Researcher: The target is a DUF3135 domain-containing protein from Motiliproteus: MDISQKMSPRQQATLSTLIRRFNQERLPRIQAMQVRVHQGELLGEIELQYLERVIRDLRRNQAKALGNPRFEALLSKVVALYVDVTDKALENERAFRQR

The starting nanobody, numbered sequentially along its chain, is: DVQLVESGGGLVQPGGSLRLSCAASGDSSRLDIEGWYRQAPGKQRELVATIFDGGLRLYADSVKGRFTISRDNAKNTVYLQMNSLRPEDTAVYYCNAIRMVDGRPVGHYWGQGTLVTVSS

This is the structural model for those sequences.
Amino acid sequence: MDISQKMSPRQQATLSTLIRRFNQERLPRIQAMQVRVHQGELLGEIELQYLERVIRDLRRNQAKALGNPRFEALLSKVVALYVDVTDKALENERAFRQR
Amino acid sequence: DVQLVESGGGLVQPGGSLRLSCAASGDSSRLDIEGWYRQAPGKQRELVATIFDGGLRLYADSVKGRFTISRDNAKNTVYLQMNSLRPEDTAVYYCNAIRMVDGRPVGHYWGQGTLVTVSS
């Protein structure tokens, strides 16, 4: 795609803000959850609701990633983290219930 | 509930091609984010490709330009076309799907995996 299909300056500023806020705020929080679940911890309701909001927001914003390598890279990382964290959290929950 | 069944794995020479399929059955009407992961012996599972319900496709850097993810909605099937295969692509490939209901994720599902071996 070329110049006629580029985002407007306003759209670019909005996307840059989304990427920056995600990298500074959400990503470290999910990575901390990742460490905890791999140590065997369970996730509480607040943490599960947070993960729900994260994946919902990614889905809603998928159109903004089209042709934007930085946003695509961010989405790839977050999808992988979401799946890993929720998968391990479910595994920990099942193990806890079988005690 | 949702069942995912992978197929299309096998033995192929370097430079060859394979197409993997992931057929979804059961209550699969809202599989909103689908993808392929792979796990080589002694390594952690890694994301290979993902496809969103709005058509966005994402790829790991190691497979960009060689692999293509696609979806056939009529067949409830996701494909991974793998070209220019290398020995380092050898792994068990798993499909994964995230189901959304009313905008909320209600679970995610794994297939049992299909083995891909790239060797001369």

How does it sit?

Modeller: All structures and binding effects here are computational predictions, with nothing measured. The binder lies against target helices. Its CDR1 and CDR2 gather around target Arg59 and Gln62, while CDR3 reaches target Glu52, Ile55 and Tyr82. Framework residues Tyr37, Leu47 and Trp110 cover the target's Ser76 to Asp87 stretch.

Researcher: What does D32A do in the binder's CDR1?

Modeller: Predicted affinity increases, making this mutant the parent sequence. Asp32 forms a salt bridge with target Arg59, whereas alanine only packs against it. Binder Asp53 also pairs with that arginine, so a second acid may be unnecessary, though the contacts don't explain the gain.

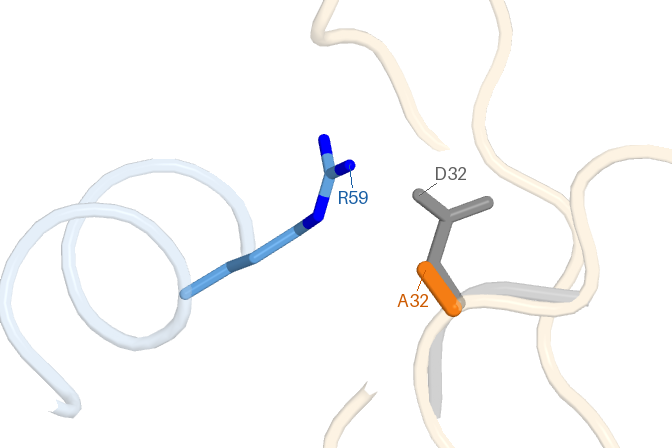
D32A beside target Arg59, with the old side chain gray, the new one orange and target residues blue. Dashes in these pictures mark polar contacts in a single prediction; some don't hold up in repeat predictions, and the text doesn't count them.

Researcher: And M100I, in CDR3?

Modeller: Predicted affinity holds steady, so the parent sequence stays. Methionine lies against target Arg56 and Arg59; the shorter, branched isoleucine keeps only Arg59, apparently at little cost.

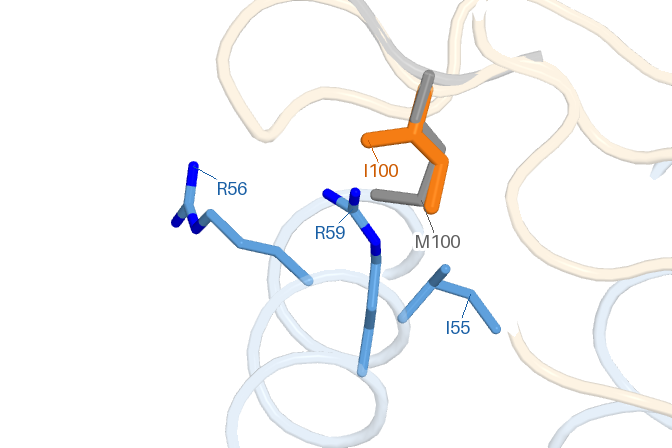
M100I with target Ile55, Arg56 and Arg59.

Researcher: What about D53E in CDR2?

Modeller: Predicted affinity decreases sharply. Aspartate pairs with target Arg59 and hydrogen-bonds to Gln62, but glutamate only grazes the arginine. The charge is unchanged, so the extra carbon probably puts the acid out of position.

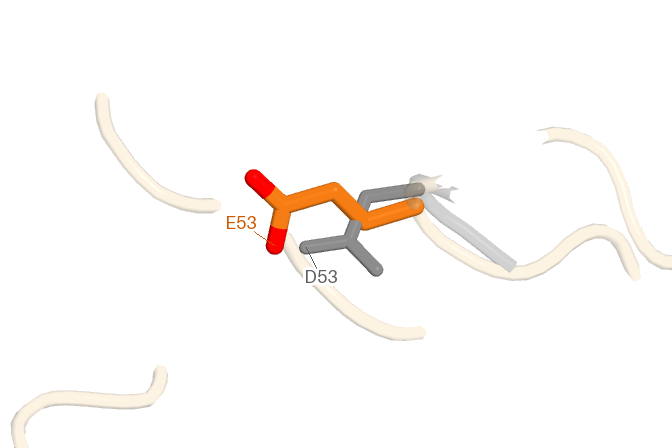
D53E, with the old binder laid onto the new pose and no target residue close enough to draw.

Researcher: How does R104E+P105R fare in CDR3?

Modeller: Predicted affinity increases, and this becomes the parent sequence. Arg104 hardly reaches target Glu52, whereas the Glu104 backbone hydrogen-bonds to target Arg56. Pro105 packs against target Glu52, Ile55 and Tyr82; Arg105 instead forms salt bridges with Glu45 and Glu52. A positive charge plausibly suits that acidic patch, but this mutant alone cannot divide the credit.

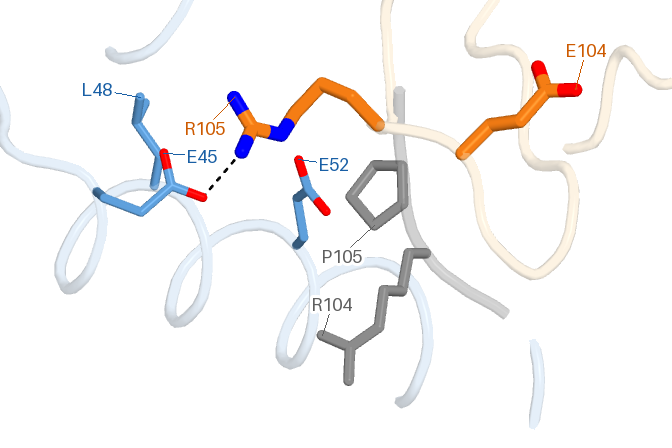
R104E+P105R near target Glu45, Leu48 and Glu52, with the old binder laid onto the new pose.

Researcher: What happens with H108K, further along CDR3?

Modeller: There is a large decrease in predicted affinity, and the binder can no longer be placed reliably. Histidine hydrogen-bonds to target Thr86 and rests against Asp87. A flexible lysine may be unable to reproduce the ring's fit, even with an acid nearby.

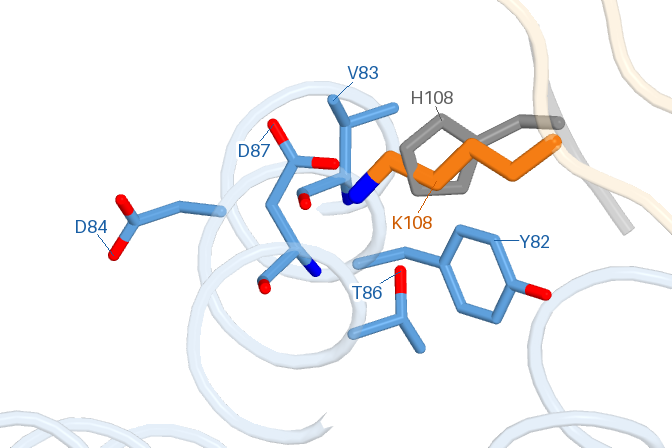
H108K laid onto the earlier pose, with target Tyr82, Val83, Asp84, Thr86 and Asp87.

Researcher: And D53G+G54A in CDR2?

Modeller: Predicted affinity decreases steeply, with no dependable binding mode. Glycine removes the acid that engages target Arg59 and Gln62, while alanine may strain the turn where the Gly54 backbone bonds to Gln62. Either could be responsible.

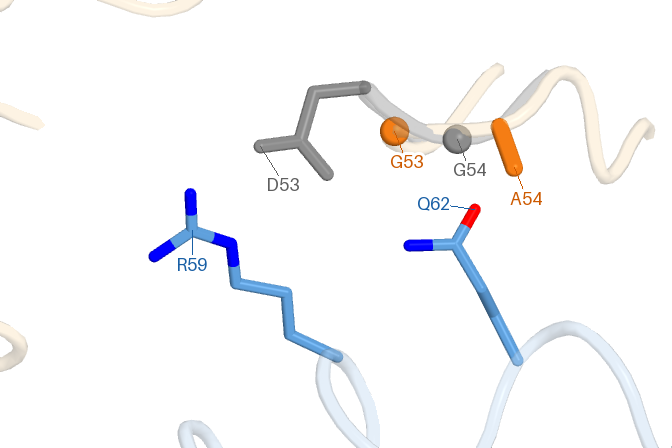
D53G+G54A laid onto the earlier pose, with target Arg59 and Gln62.

Researcher: What does L58I do in the same loop?

Modeller: It leaves predicted affinity about level. The binder's leucine touches target Glu72, Leu75 and Ser76. Isoleucine gives up Leu75, suggesting some latitude in shape.

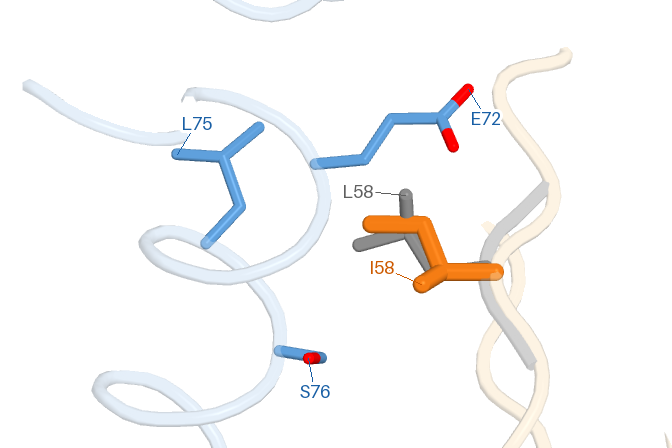
L58I with target Glu72, Leu75 and Ser76.

Researcher: And L58M?

Modeller: Predicted affinity is essentially unchanged, and the parent sequence keeps leucine. Flexible, nonpolar methionine covers the same target residues, with no evident advantage.

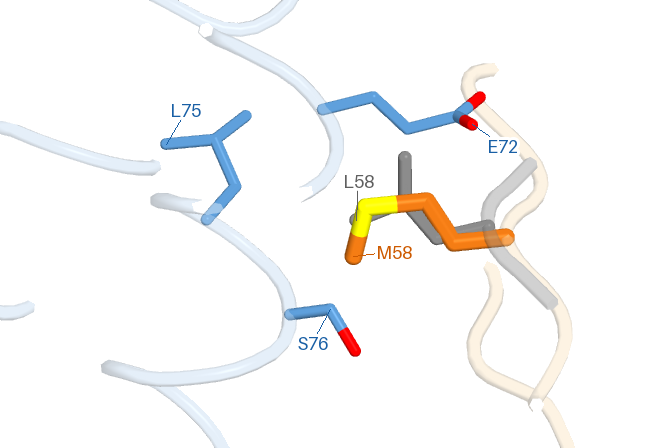
L58M with target Glu72, Leu75 and Ser76.

Researcher: How about G55A, also in CDR2?

Modeller: Predicted affinity barely moves. The backbone hydrogen bonds from binder positions 54 and 55 to target Gln62 disappear, so they seem dispensable here.

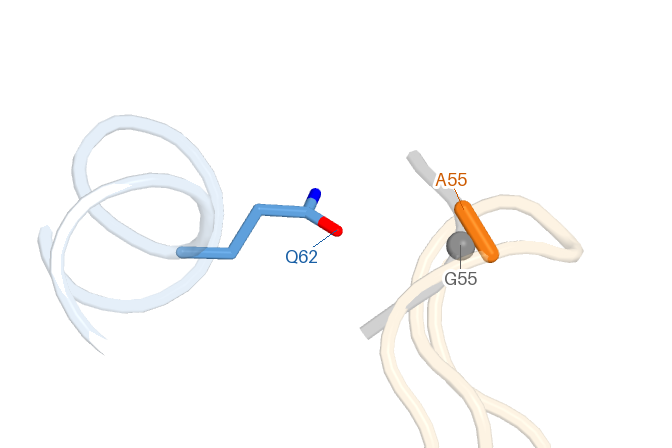
G55A near target Gln62.

Researcher: What comes of D102E+E104G in CDR3?

Modeller: No real change in predicted affinity. Asp102 has a salt bridge with target Arg56, which Glu102 scarcely reaches. Gly104 keeps the backbone hydrogen bond to that arginine, an interaction needing no side chain.

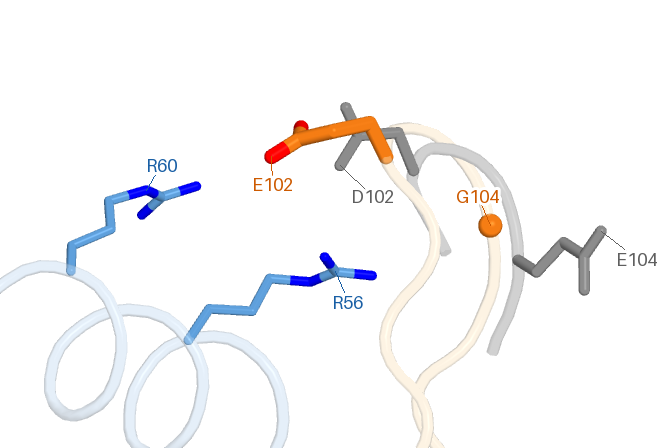
D102E+E104G with target Arg56 and Arg60.

Researcher: And E104R, restoring the original residue?

Modeller: Predicted affinity stays much the same, and the parent sequence retains Glu104. The backbone bond to target Arg56 survives the charge reversal. This points to P105R as the source of the earlier paired gain.

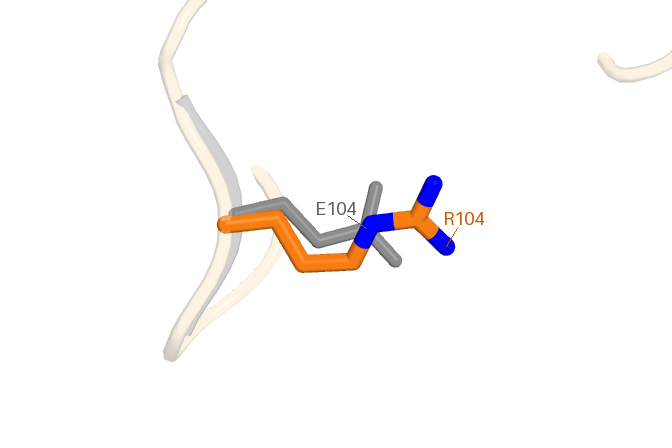
E104R, with no target residue close enough to draw.

Researcher: What about L56H+R105I, spanning CDR2 and CDR3?

Modeller: Predicted affinity decreases markedly. Binder Leu56 packs against target Gln62, Ala65 and Leu66; histidine keeps only Leu66 and adds a hydrogen bond to Glu72. Ile105 lies against target Glu52, Ile55 and Tyr82 but cannot form arginine's salt bridges. Both changes could contribute.

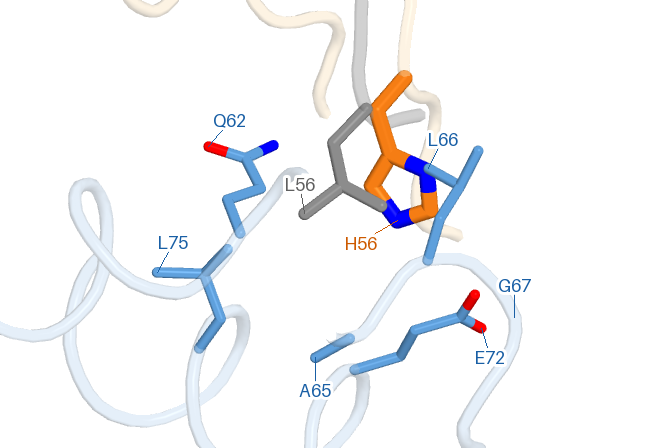
L56H with target Gln62, Ala65, Leu66, Gly67, Glu72 and Leu75.

Researcher: And L58Y+R105Y?

Modeller: This pair brings a large decrease in predicted affinity. Bulky Tyr58 leaves target Glu72 and Leu75 for Ala73, keeping Ser76. Tyr105 hydrogen-bonds to target Tyr82, but the salt bridges go. Losing the charge is a plausible cause, though neither mutation is isolated.

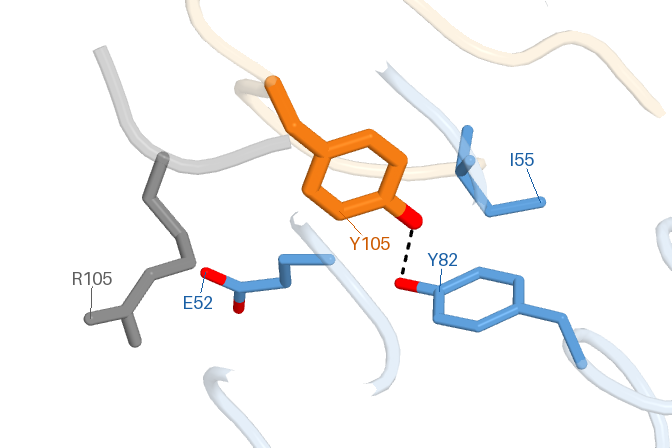
R105Y with target Glu52, Ile55 and Tyr82, the old binder laid onto the new pose.

Researcher: What does G55L do in CDR2?

Modeller: Predicted affinity is about the same. Glycine's backbone bond to target Gln62 is lost and leucine merely brushes that residue, so the added bulk seems to find little to grip.

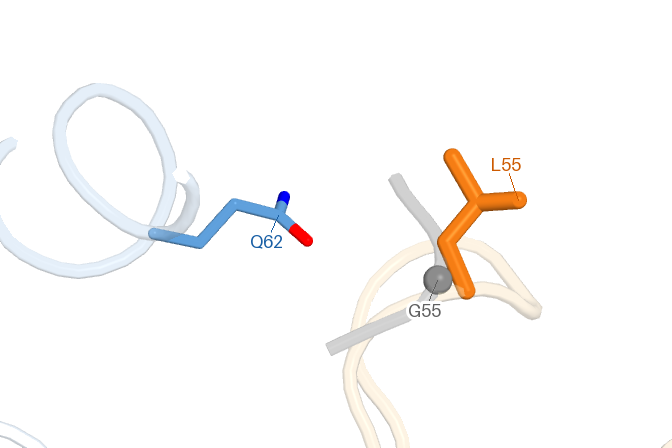
G55L near target Gln62.

Researcher: How does T50M+F52N fare in that loop?

Modeller: Predicted affinity decreases substantially. Met50 packs against target Val79, which threonine hardly reaches. However, binder Phe52 spans target Leu58, Arg59, Gln62, Leu75 and Val79, and asparagine offers only a hydrogen bond to Gln62. Uncovering that largely hydrophobic patch is the likely cost, although the mutations come together.

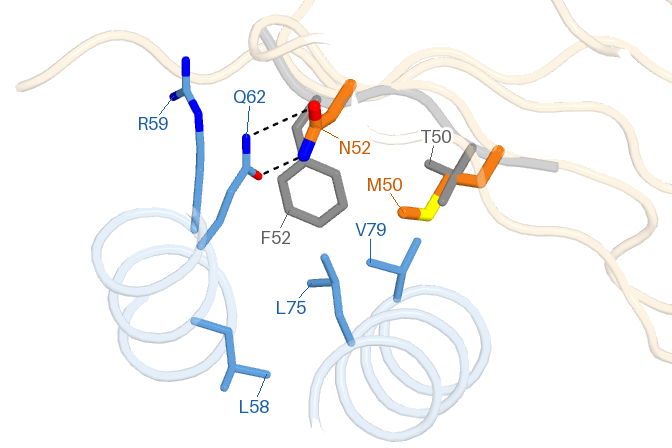
T50M+F52N with target Leu58, Arg59, Gln62, Leu75 and Val79.

Researcher: And V101L in CDR3?

Modeller: Predicted affinity shows little change. Valine's backbone bond to target Arg56 goes, while binder Glu104 gains a salt bridge to that arginine, perhaps compensating.

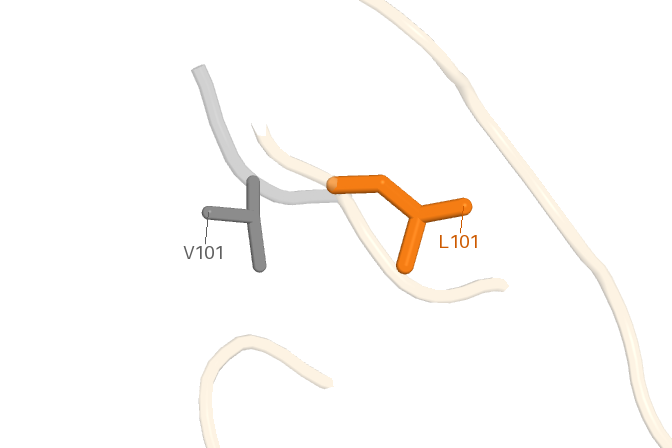
V101L, with no target residue close enough to draw.

Researcher: What about D53N+D102L, in CDR2 and CDR3?

Modeller: Predicted affinity decreases heavily, and the binder's placement becomes uncertain. The acids that pair with target Arg59 and Arg56 are both removed. Since the Asp102 bridge was lost harmlessly before, Asp53 is the stronger suspect, though that remains an inference.

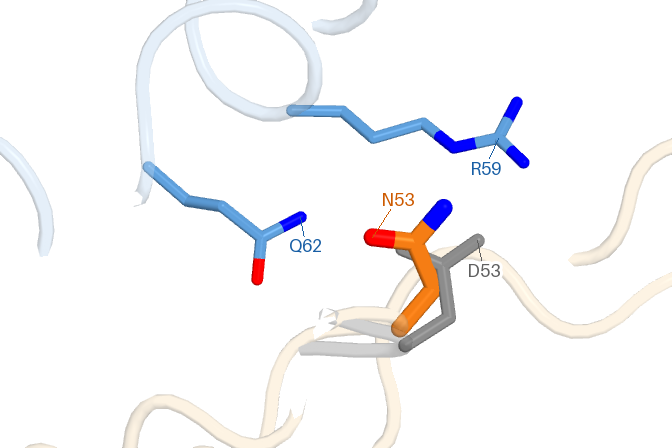
D53N laid onto the earlier pose, with target Arg59 and Gln62.

Researcher: What does M100I do now that the parent sequence carries R104E+P105R?

Modeller: Predicted affinity remains level. Isoleucine keeps methionine's packing against target Arg56 and Arg59 but loses Ile55, which binder Val106 picks up.

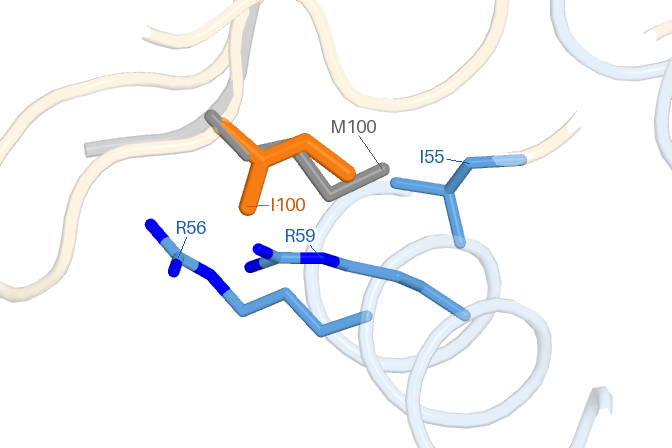
M100I in this background, with target Ile55, Arg56 and Arg59.

Researcher: And V101I beside it?

Modeller: It makes no appreciable difference to predicted affinity. The backbone bond to target Arg56 persists, and the extra carbon finds no new contact.

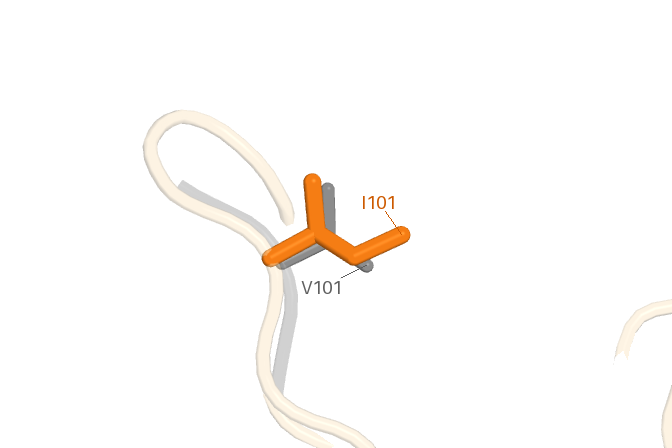
V101I, with no target residue close enough to draw.

Researcher: Which design is best overall?

Modeller: D32A+R104E+P105R, with a confidently modelled interface and a large increase in predicted affinity over the start: DVQLVESGGGLVQPGGSLRLSCAASGDSSRLAIEGWYRQAPGKQRELVATIFDGGLRLYADSVKGRFTISRDNAKNTVYLQMNSLRPEDTAVYYCNAIRMVDGERVGHYWGQGTLVTVSS

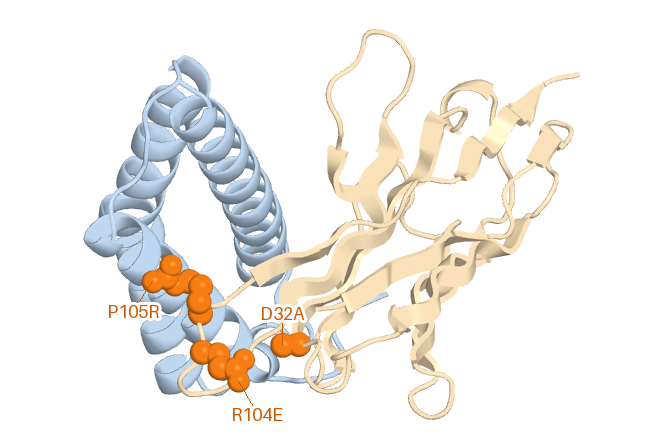
The final complex, with the target pale blue, the binder pale orange and the changed side chains as orange spheres.

Researcher: So what does this target want from a binder?

Modeller: The predictions favor a short acid at binder position 53 for target Arg59 and Gln62, a phenylalanine at 52 over the neighboring hydrophobic patch, and an arginine at 105 facing target Glu45 and Glu52. They also favor histidine at 108 beside target Thr86 and Asp87, and alanine over aspartate at 32.

Binder positions 58 and 100 accept the similar nonpolar side chains tried, while 55, 101 and 104 tolerate substitution without gain. Avoid lengthening Asp53 or putting lysine at 108. Paired mutants also argue, less directly, against neutralizing Asp53 or Arg105, or trading Phe52 for a small polar residue.